Researcher: The target is human FAM3B, and the starting design is a 77-residue minibinder against a site made of strands and loops.

Target: ELIPDAPLSSAAYSIRSIGERPVLKAPVPKRQKCDHWTPCPSDTYAYRLLSGGGRSKYAKICFEDNLLMGEQLGNVARGINIAIVNYVTGNVTATRCFDMYEGDNSGPMTKFIQSAAPKSLLFMVTYDDGSTRLNNDAKNAIEALGSKEIRNMKFRSSWVFIAAKGLELPSEIQREKINHSDAKNNRYSGWPAEIQIEGCIPKERS

Starting design: GLSKKEIAFLKFLLDNGAMSDLYMNYEDLPEGFKEEAIKEAGISEEELQEIYEKKDDLIGDLSEEEAIEKFKEEVRQ

Backbone model:
Amino acid sequence: ELIPDAPLSSAAYSIRSIGERPVLKAPVPKRQKCDHWTPCPSDTYAYRLLSGGGRSKYAKICFEDNLLMGEQLGNVARGINIAIVNYVTGNVTATRCFDMYEGDNSGPMTKFIQSAAPKSLLFMVTYDDGSTRLNNDAKNAIEALGSKEIRNMKFRSSWVFIAAKGLELPSEIQREKINHSDAKNNRYSGWPAEIQIEGCIPKERS
Amino acid sequence: GLSKKEIAFLKFLLDNGAMSDLYMNYEDLPEGFKEEAIKEAGISEEELQEIYEKKDDLIGDLSEEEAIEKFKEEVRQ
Repeated sequence: ELIPDAPLSSAAYSIRSIGERPVLKAPVPKRQKCDHWTPCPSDTYAYRLLSGGGRSKYAKICFEDNLLMGEQLGNVARGINIAIVNYVTGNVTATRCFDMYEGDNSGPMTKFIQSAAPKSLLFMVTYDDGSTRLNNDAKNAIEALGSKEIRNMKFRSSWVFIAAKGLELPSEIQREKINHSDAKNNRYSGWPAEIQIEGCIPKERS
Repeated sequence: GLSKKEIAFLKFLLDNGAMSDLYMNYEDLPEGFKEEAIKEAGISEEELQEIYEKKDDLIGDLSEEEAIEKFKEEVRQ
């Protein structure tokens, strides 16, 4: 009523007159790899990690042009969700979810983490609760990968983390974020709020 | 009712498939998102912050998909 229909994307927003054509290259897409708003440099890998939120919003792990874990793939579950990527090739090597609210899955998770080869990237996100069954061995394994927040996990904390095995990530890479469901400004009282990290990981130089 | 600024911002979100960014805390938003929102919705950074401070009034208990459907109707009227 108040606003006329608008184009669905910036490319569709462009208006052309008869007899006048855009020349040269197709317009740069507004949304970039992993829904970035600014493209990553060509010698880097794009990533975006999004935790779950509330009761219904599923966590996501995206790398380059690929959703590695997410609702539409059916591979995200309550707990900690992990994707492993070969840093040299950029190919996903494994994905698994580990229920940290029920069952005994910390051991299997620890073995999965430890099985990652040298030169692997590990991406981790929570959905619902990643803390209740999280045992000390699993915390040690994740802390050994450089996590500063895994021991601060509480019931329904939102947590996202990127690690590298057998290589070092530049310090400017945002690697970890946590949010507590009981924080004063948390959007959902007692439930996870969505958090994210995203960035551009430099590829290996030859 | 929605203010003119809220309508412009919601239209920006719908046009760009960015409703999920409304569900995040303001401090977690990418700078590129904020820059494009300010530019395309024609709002100030302060107005964007105000929208996020009051966003629970907009989305309540709606899921992302429900919010998309609700706002498509409200923006396109």

Modeller: All structures and binding changes here are computed predictions, not observations. Initially, binder Phe12, Asn16, Ala18, Phe33 and Glu36 surround target Trp37. Several binder carboxylates pair with target lysines and arginines, and helix 4 meets target Arg187.

Researcher: In p.Ile7Val+p.Asp56Tyr, binder Ile7 starts without a lasting contact, while Asp56 pairs with target Arg187. True or false: predicted binding changes very little.

Modeller: False; it deteriorates, so the starting design stays. Tyr56 rests against target Arg187 and Tyr188 in a shifted pose. That packing may not repay the lost salt bridge, though neither swap is isolated.

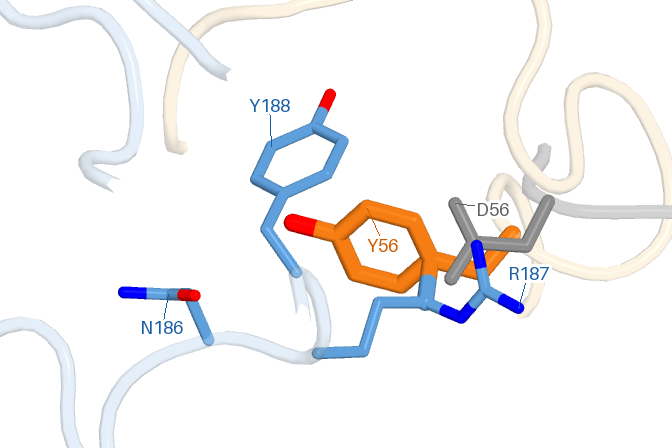
The p.Asp56Tyr swap, old side chain gray and new orange, with target Asn186, Arg187 and Tyr188 in blue. Throughout, dashed lines are the polar contacts of just the one model drawn; the text goes by what most predictions agree on, which may be fewer bonds.

Researcher: Binder Met24, in a loop, touches target Gln196, and Ile59, in helix 4, touches target Arg187. Would p.Met24Glu+p.Ile59Met be expected to raise or lower binding?

Modeller: Lower it, most likely, and sharply. No reliable bound arrangement emerges. Burying a charge where methionine packs could be costly, but either swap may contribute.

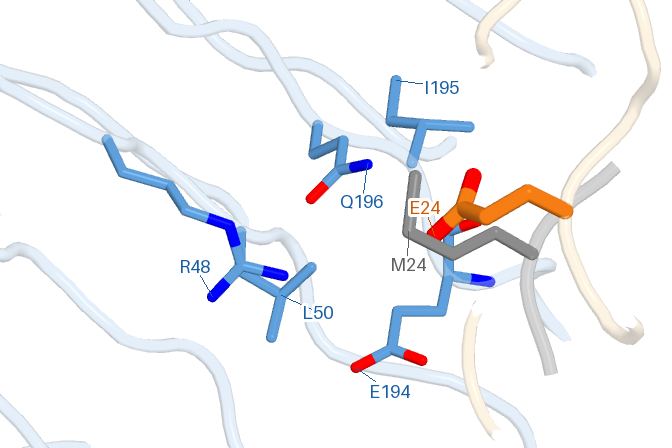
The p.Met24Glu swap with target Glu194, Ile195 and Gln196.

Researcher: With p.Met24Leu+p.Asp56Asn, the binder's partners for target Gln196 and Arg187 change again. Is predicted binding better, worse or the same?

Modeller: Better, and both swaps carry forward. The binder repositions, with Leu24 against target Glu194, Ile195 and Gln196, and Tyr23 reaching target Glu194. Asn56 hydrogen-bonds to target Arg187. Branched leucine may fit this patch better, and a neutral polar partner apparently suffices for the arginine, but the credit cannot be divided.

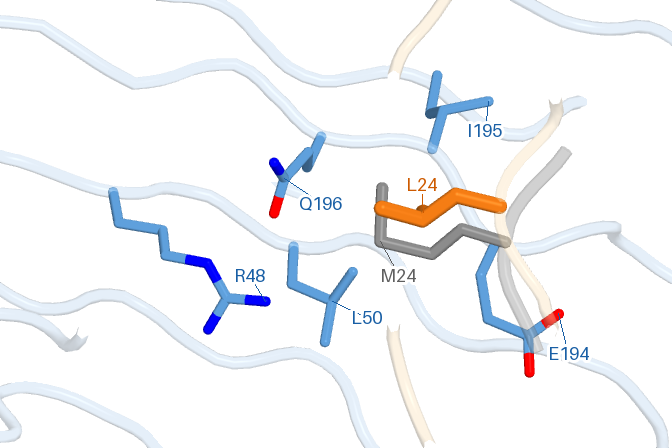
The p.Met24Leu swap with target Glu194, Ile195 and Gln196.

Researcher: Binder Tyr23, in helix 2, now lies against target Arg187 and Glu194. Is p.Tyr23Phe an upgrade over the best design so far?

Modeller: No, the prediction is probably a downgrade, so tyrosine stays. Phe23 keeps target Arg187 but loses Glu194, and binder Leu24 loses target Ile195. The hydroxyl may help seat the ring among charged neighbours.

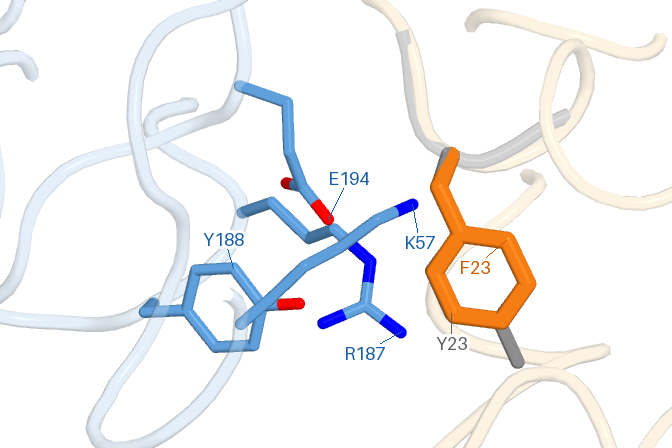
The p.Tyr23Phe swap, old binder overlaid on the new pose, with target Arg187 and Glu194.

Researcher: Binder Phe12, in helix 1, leans on target Trp37. True or false: p.Phe12Tyr changes predicted binding very little.

Modeller: False; it deteriorates greatly, leaving no dependable pose. Only a hydroxyl is added, which suggests that this spot lacks room for it or cannot satisfy a buried polar group.

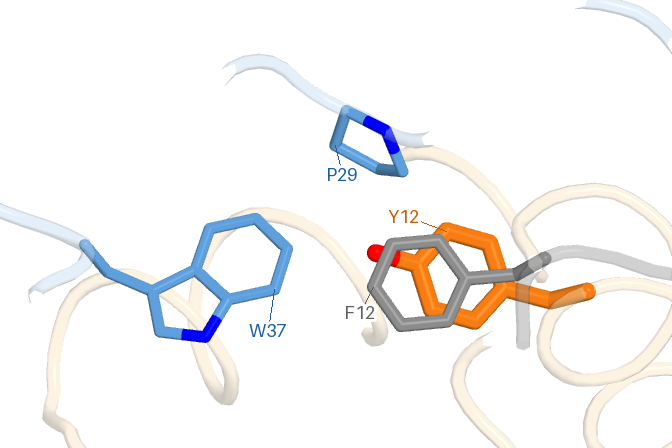
The p.Phe12Tyr swap with target Pro29 and Trp37.

Researcher: Binder Asn16, in helix 1, touches target Trp37 and has a backbone hydrogen bond with Arg31. The binder's loop residue Glu27 has no regular partner. Would p.Asn16Tyr+p.Glu27Lys be expected to raise or lower binding?

Modeller: Lower it, most likely. Tyr16 keeps the backbone bond and covers target Val28, Pro29, Arg31 and Trp37, while Lys27 stays unengaged. Binder Pro30 loses target Glu198, but the contacts do not clearly explain the decline.

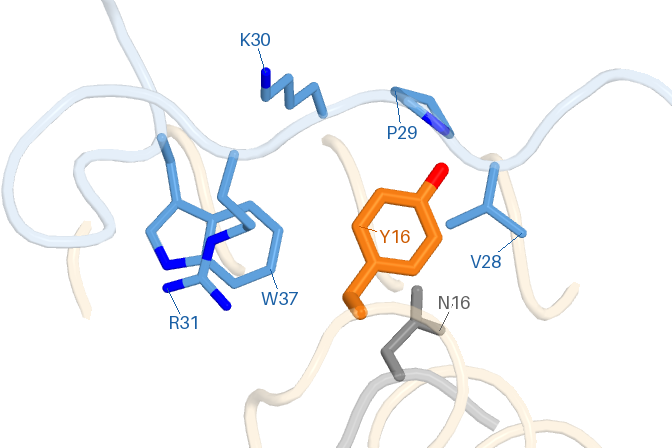
The p.Asn16Tyr swap with target Val28, Pro29, Arg31 and Trp37.

Researcher: Take p.Glu27Lys+p.Ile59Trp, replacing that unpartnered glutamate and the isoleucine against target Arg187. Is predicted binding better, worse or the same?

Modeller: Better; this mutant becomes the best design so far. Neither new residue holds a steady target contact. Elsewhere, binder Ser20 hydrogen-bonds to target Arg48, and binder Asp21 gains a salt bridge to target Arg31 and a hydrogen bond to Trp37, although binder Glu64 loses target Lys57. The benefit may be indirect, through how helix 2 sits.

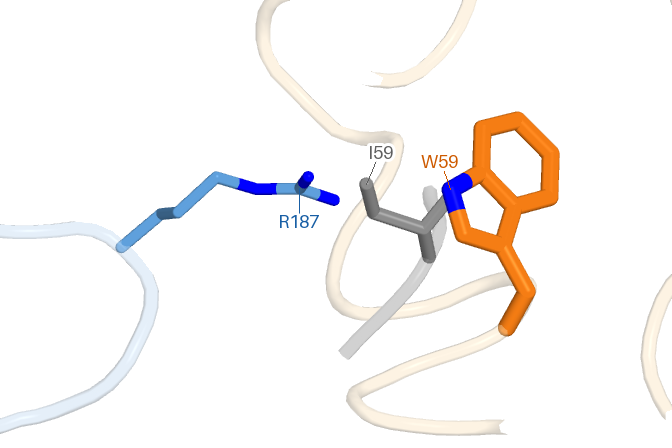
The p.Ile59Trp swap with target Arg187.

Researcher: Binder Asp21 holds those bonds to target Arg31 and Trp37, and Phe33, in binder helix 3, touches the same tryptophan. Is p.Asp21Phe+p.Phe33Pro an upgrade?

Modeller: No, it is a large predicted downgrade, with no convincing complex. Phenylalanine cannot replace aspartate's polar bonds, while proline removes an aromatic ring and may disrupt the helix. Either could be responsible.

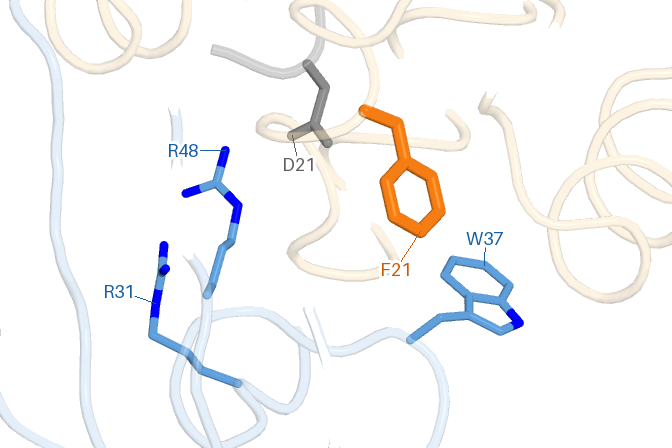
The p.Asp21Phe swap with target Arg31, Trp37 and Arg48.

Researcher: In p.Phe33Asn+p.Glu40Thr, helix 3 gives up its ring against target Trp37 and its salt-bridge partner for target Lys30. True or false: predicted binding changes very little.

Modeller: False; it deteriorates severely, and the binder has no trustworthy placement. A small amide probably covers tryptophan poorly, although threonine, uncharged and less suited to helices, may share the blame.

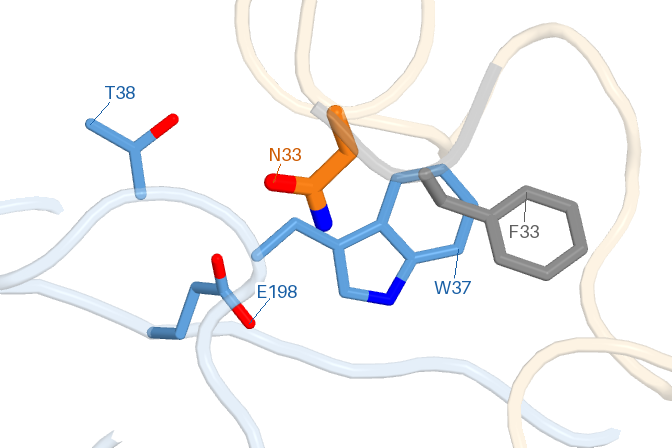
The p.Phe33Asn swap with target Trp37, Thr38 and Glu198.

Researcher: Binder Asn16 still contacts target Arg31 and Trp37. Would p.Asn16Tyr alone be expected to raise or lower binding relative to the best design so far?

Modeller: Raise it slightly, most likely, and it is kept. Tyr16 spreads over target Pro29, Arg31 and Trp37, though binder Glu40 loses its salt bridge to target Lys30. Broader packing may help, but context seems to matter: the earlier, unsuccessful mutant with Tyr16 differs from this one only in having Ile59 rather than Trp59.

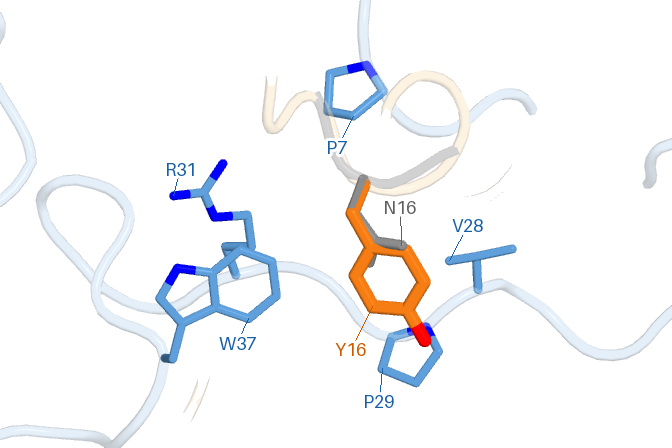
The p.Asn16Tyr swap, old binder overlaid on the new pose, with target Pro29, Arg31 and Trp37.

Researcher: Binder Leu62, in a loop, only grazes target Ser56 and Lys57. Is p.Leu62Glu better, worse or the same for predicted binding?

Modeller: Worse. Glu62 also just brushes them, forming no salt bridge. The pose moves, and despite some new contacts, binder Tyr16 loses target Pro29 and binder Asp21 loses its hydrogen bond to target Trp37. The cost may come from that rearrangement.

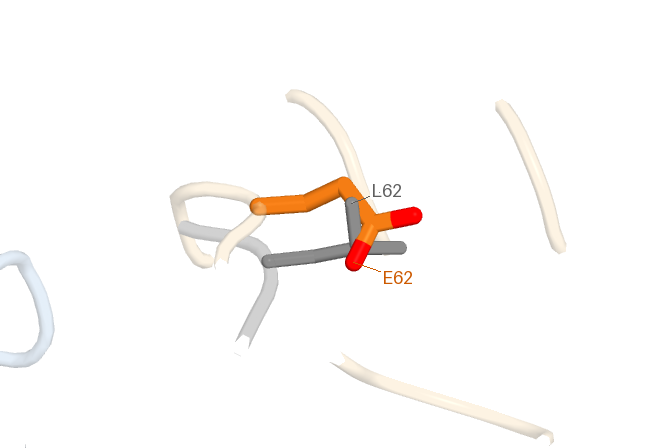
The p.Leu62Glu swap, with no target residue near enough to draw.

Researcher: In helix 1, binder Phe12 contacts target Trp37, and binder Asp15 skims target Val28. Is p.Phe12Ile+p.Asp15Phe an upgrade?

Modeller: No, it is a steep predicted downgrade, without a credible pose. Together with the tyrosine result, this suggests that position 12 needs phenylalanine's flat, nonpolar ring, although Phe15 could also interfere.

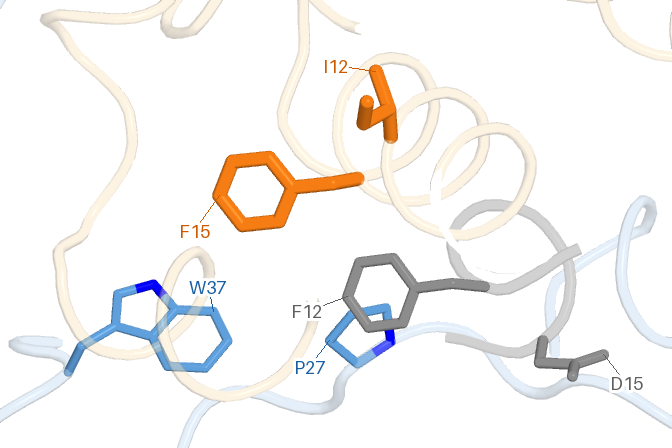
The p.Phe12Ile+p.Asp15Phe swaps, old binder overlaid on the new pose, with target Pro27 and Trp37.

Researcher: Binder Lys11, also in helix 1, has no persistent target contact. True or false: p.Lys11Glu changes predicted binding very little.

Modeller: True, and the swap is not kept. Some contacts appear elsewhere, but Glu11 has no steady partner either, which probably explains why reversing the charge is tolerated.

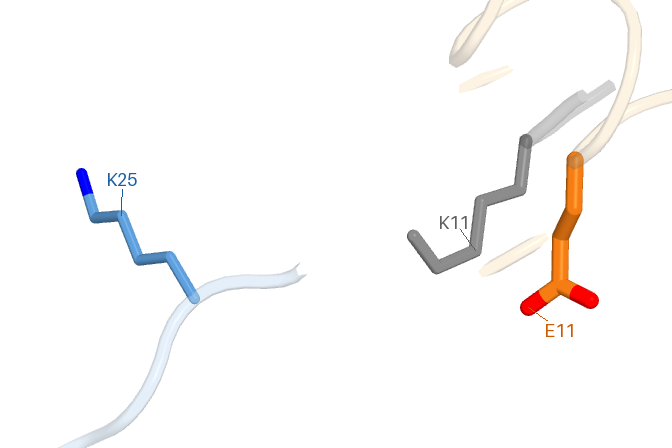
The p.Lys11Glu swap with target Lys25.

Researcher: Binder Gly17, in a loop, makes a backbone hydrogen bond to target Arg31. Lys55, in binder helix 4, lies against the similarly charged target Arg187. Would p.Gly17Tyr+p.Lys55Trp be expected to raise or lower binding?

Modeller: Lower it, most likely by a lot; no well-defined complex results. Any relief of charge repulsion seems outweighed, perhaps because the turn needs glycine's flexibility or because either bulky ring crowds the interface.

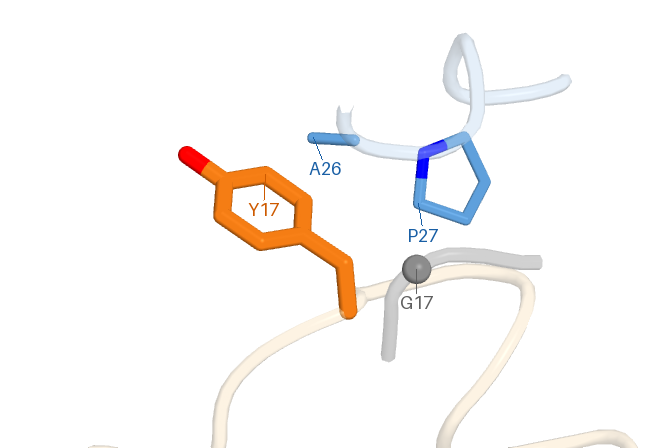
The p.Gly17Tyr swap, old binder overlaid on the new pose, with target Ala26 and Pro27.

Researcher: Binder Tyr16 covers target Pro29, Arg31 and Trp37, and binder Asp21 bonds to the latter two. Is p.Tyr16Asn+p.Asp21Glu better, worse or the same for predicted binding?

Modeller: Worse. In a shifted pose, Glu21 keeps aspartate's contacts and adds a salt bridge to target Arg48. Asn16 hydrogen-bonds to target Lys30 and Arg31 and touches Trp37, but not Pro29. Extra polar bonds may not replace the ring's packing, though the longer acid could also cost something.

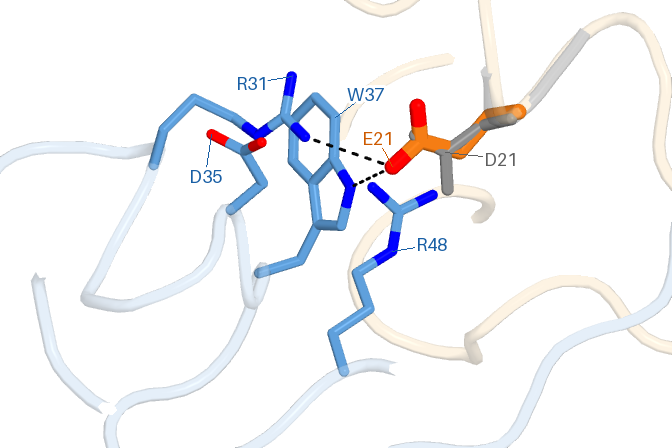
The p.Asp21Glu swap with target Arg31, Trp37 and Arg48.

Researcher: Is p.Asp21Pro, replacing that helix 2 partner of target Arg31 and Trp37, an upgrade?

Modeller: No, it is a predicted downgrade. Pro21 scarcely reaches target Asp35 and Trp37. The binder shifts, gaining backbone bonds to target Asp35 but losing those from Gly17 and the hydrogen bond from Ser20, to target Arg31 and Arg48 respectively. Both the missing carboxylate and proline's rigid backbone plausibly matter.

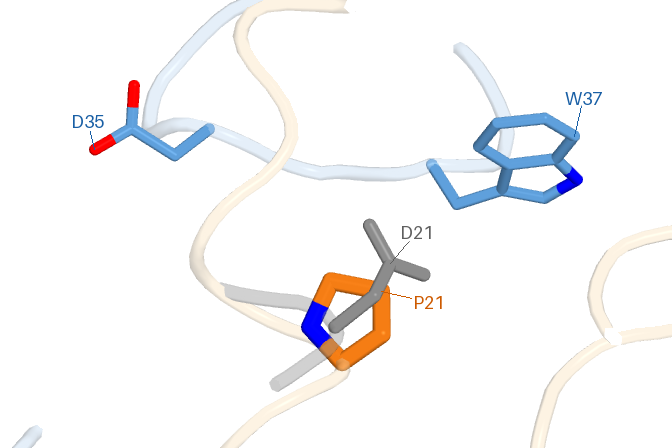
The p.Asp21Pro swap, old binder overlaid on the new pose, with target Asp35 and Trp37.

Researcher: Which design is best overall?

Modeller: The one carrying p.Asn16Tyr+p.Met24Leu+p.Glu27Lys+p.Asp56Asn+p.Ile59Trp. It is predicted to bind far better than the start, with a confidently modelled interface.

Final design: GLSKKEIAFLKFLLDYGAMSDLYLNYKDLPEGFKEEAIKEAGISEEELQEIYEKKNDLWGDLSEEEAIEKFKEEVRQ

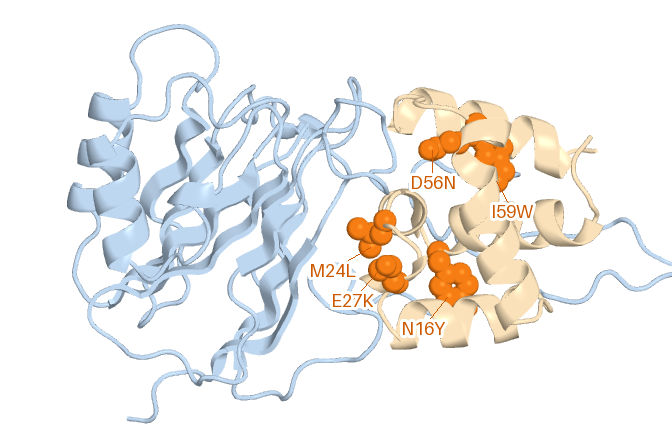
The final complex, target pale blue and binder pale orange, with side chains that differ from the start as orange spheres.

Researcher: What does this target want from a binder?

Modeller: The predictions favor close packing around target Trp37: phenylalanine at binder positions 12 and 33, supported by Ala18, Pro30, Glu36 and, in this background, Tyr16. Nearby, they favor binder Gly17 and Asp21 for bonding to target Arg31, with Ser20 reaching target Arg48.

They also favor binder Leu24 against target Glu194 to Gln196, probably tyrosine at binder position 23, and Asn56 as a polar partner for target Arg187. Binder Asp28, Asp61 and Glu64 pair with basic target residues, though no mutant tests them. Binder Lys27 and Trp59 help as a pair, apparently indirectly.

The predictions argue against tyrosine at binder position 12, proline at 21 and glutamate at 62. Paired swaps also caution against charge at 24, bulk at 17 and losing the ring at 33. Additional contacts alone do not ensure better predicted binding.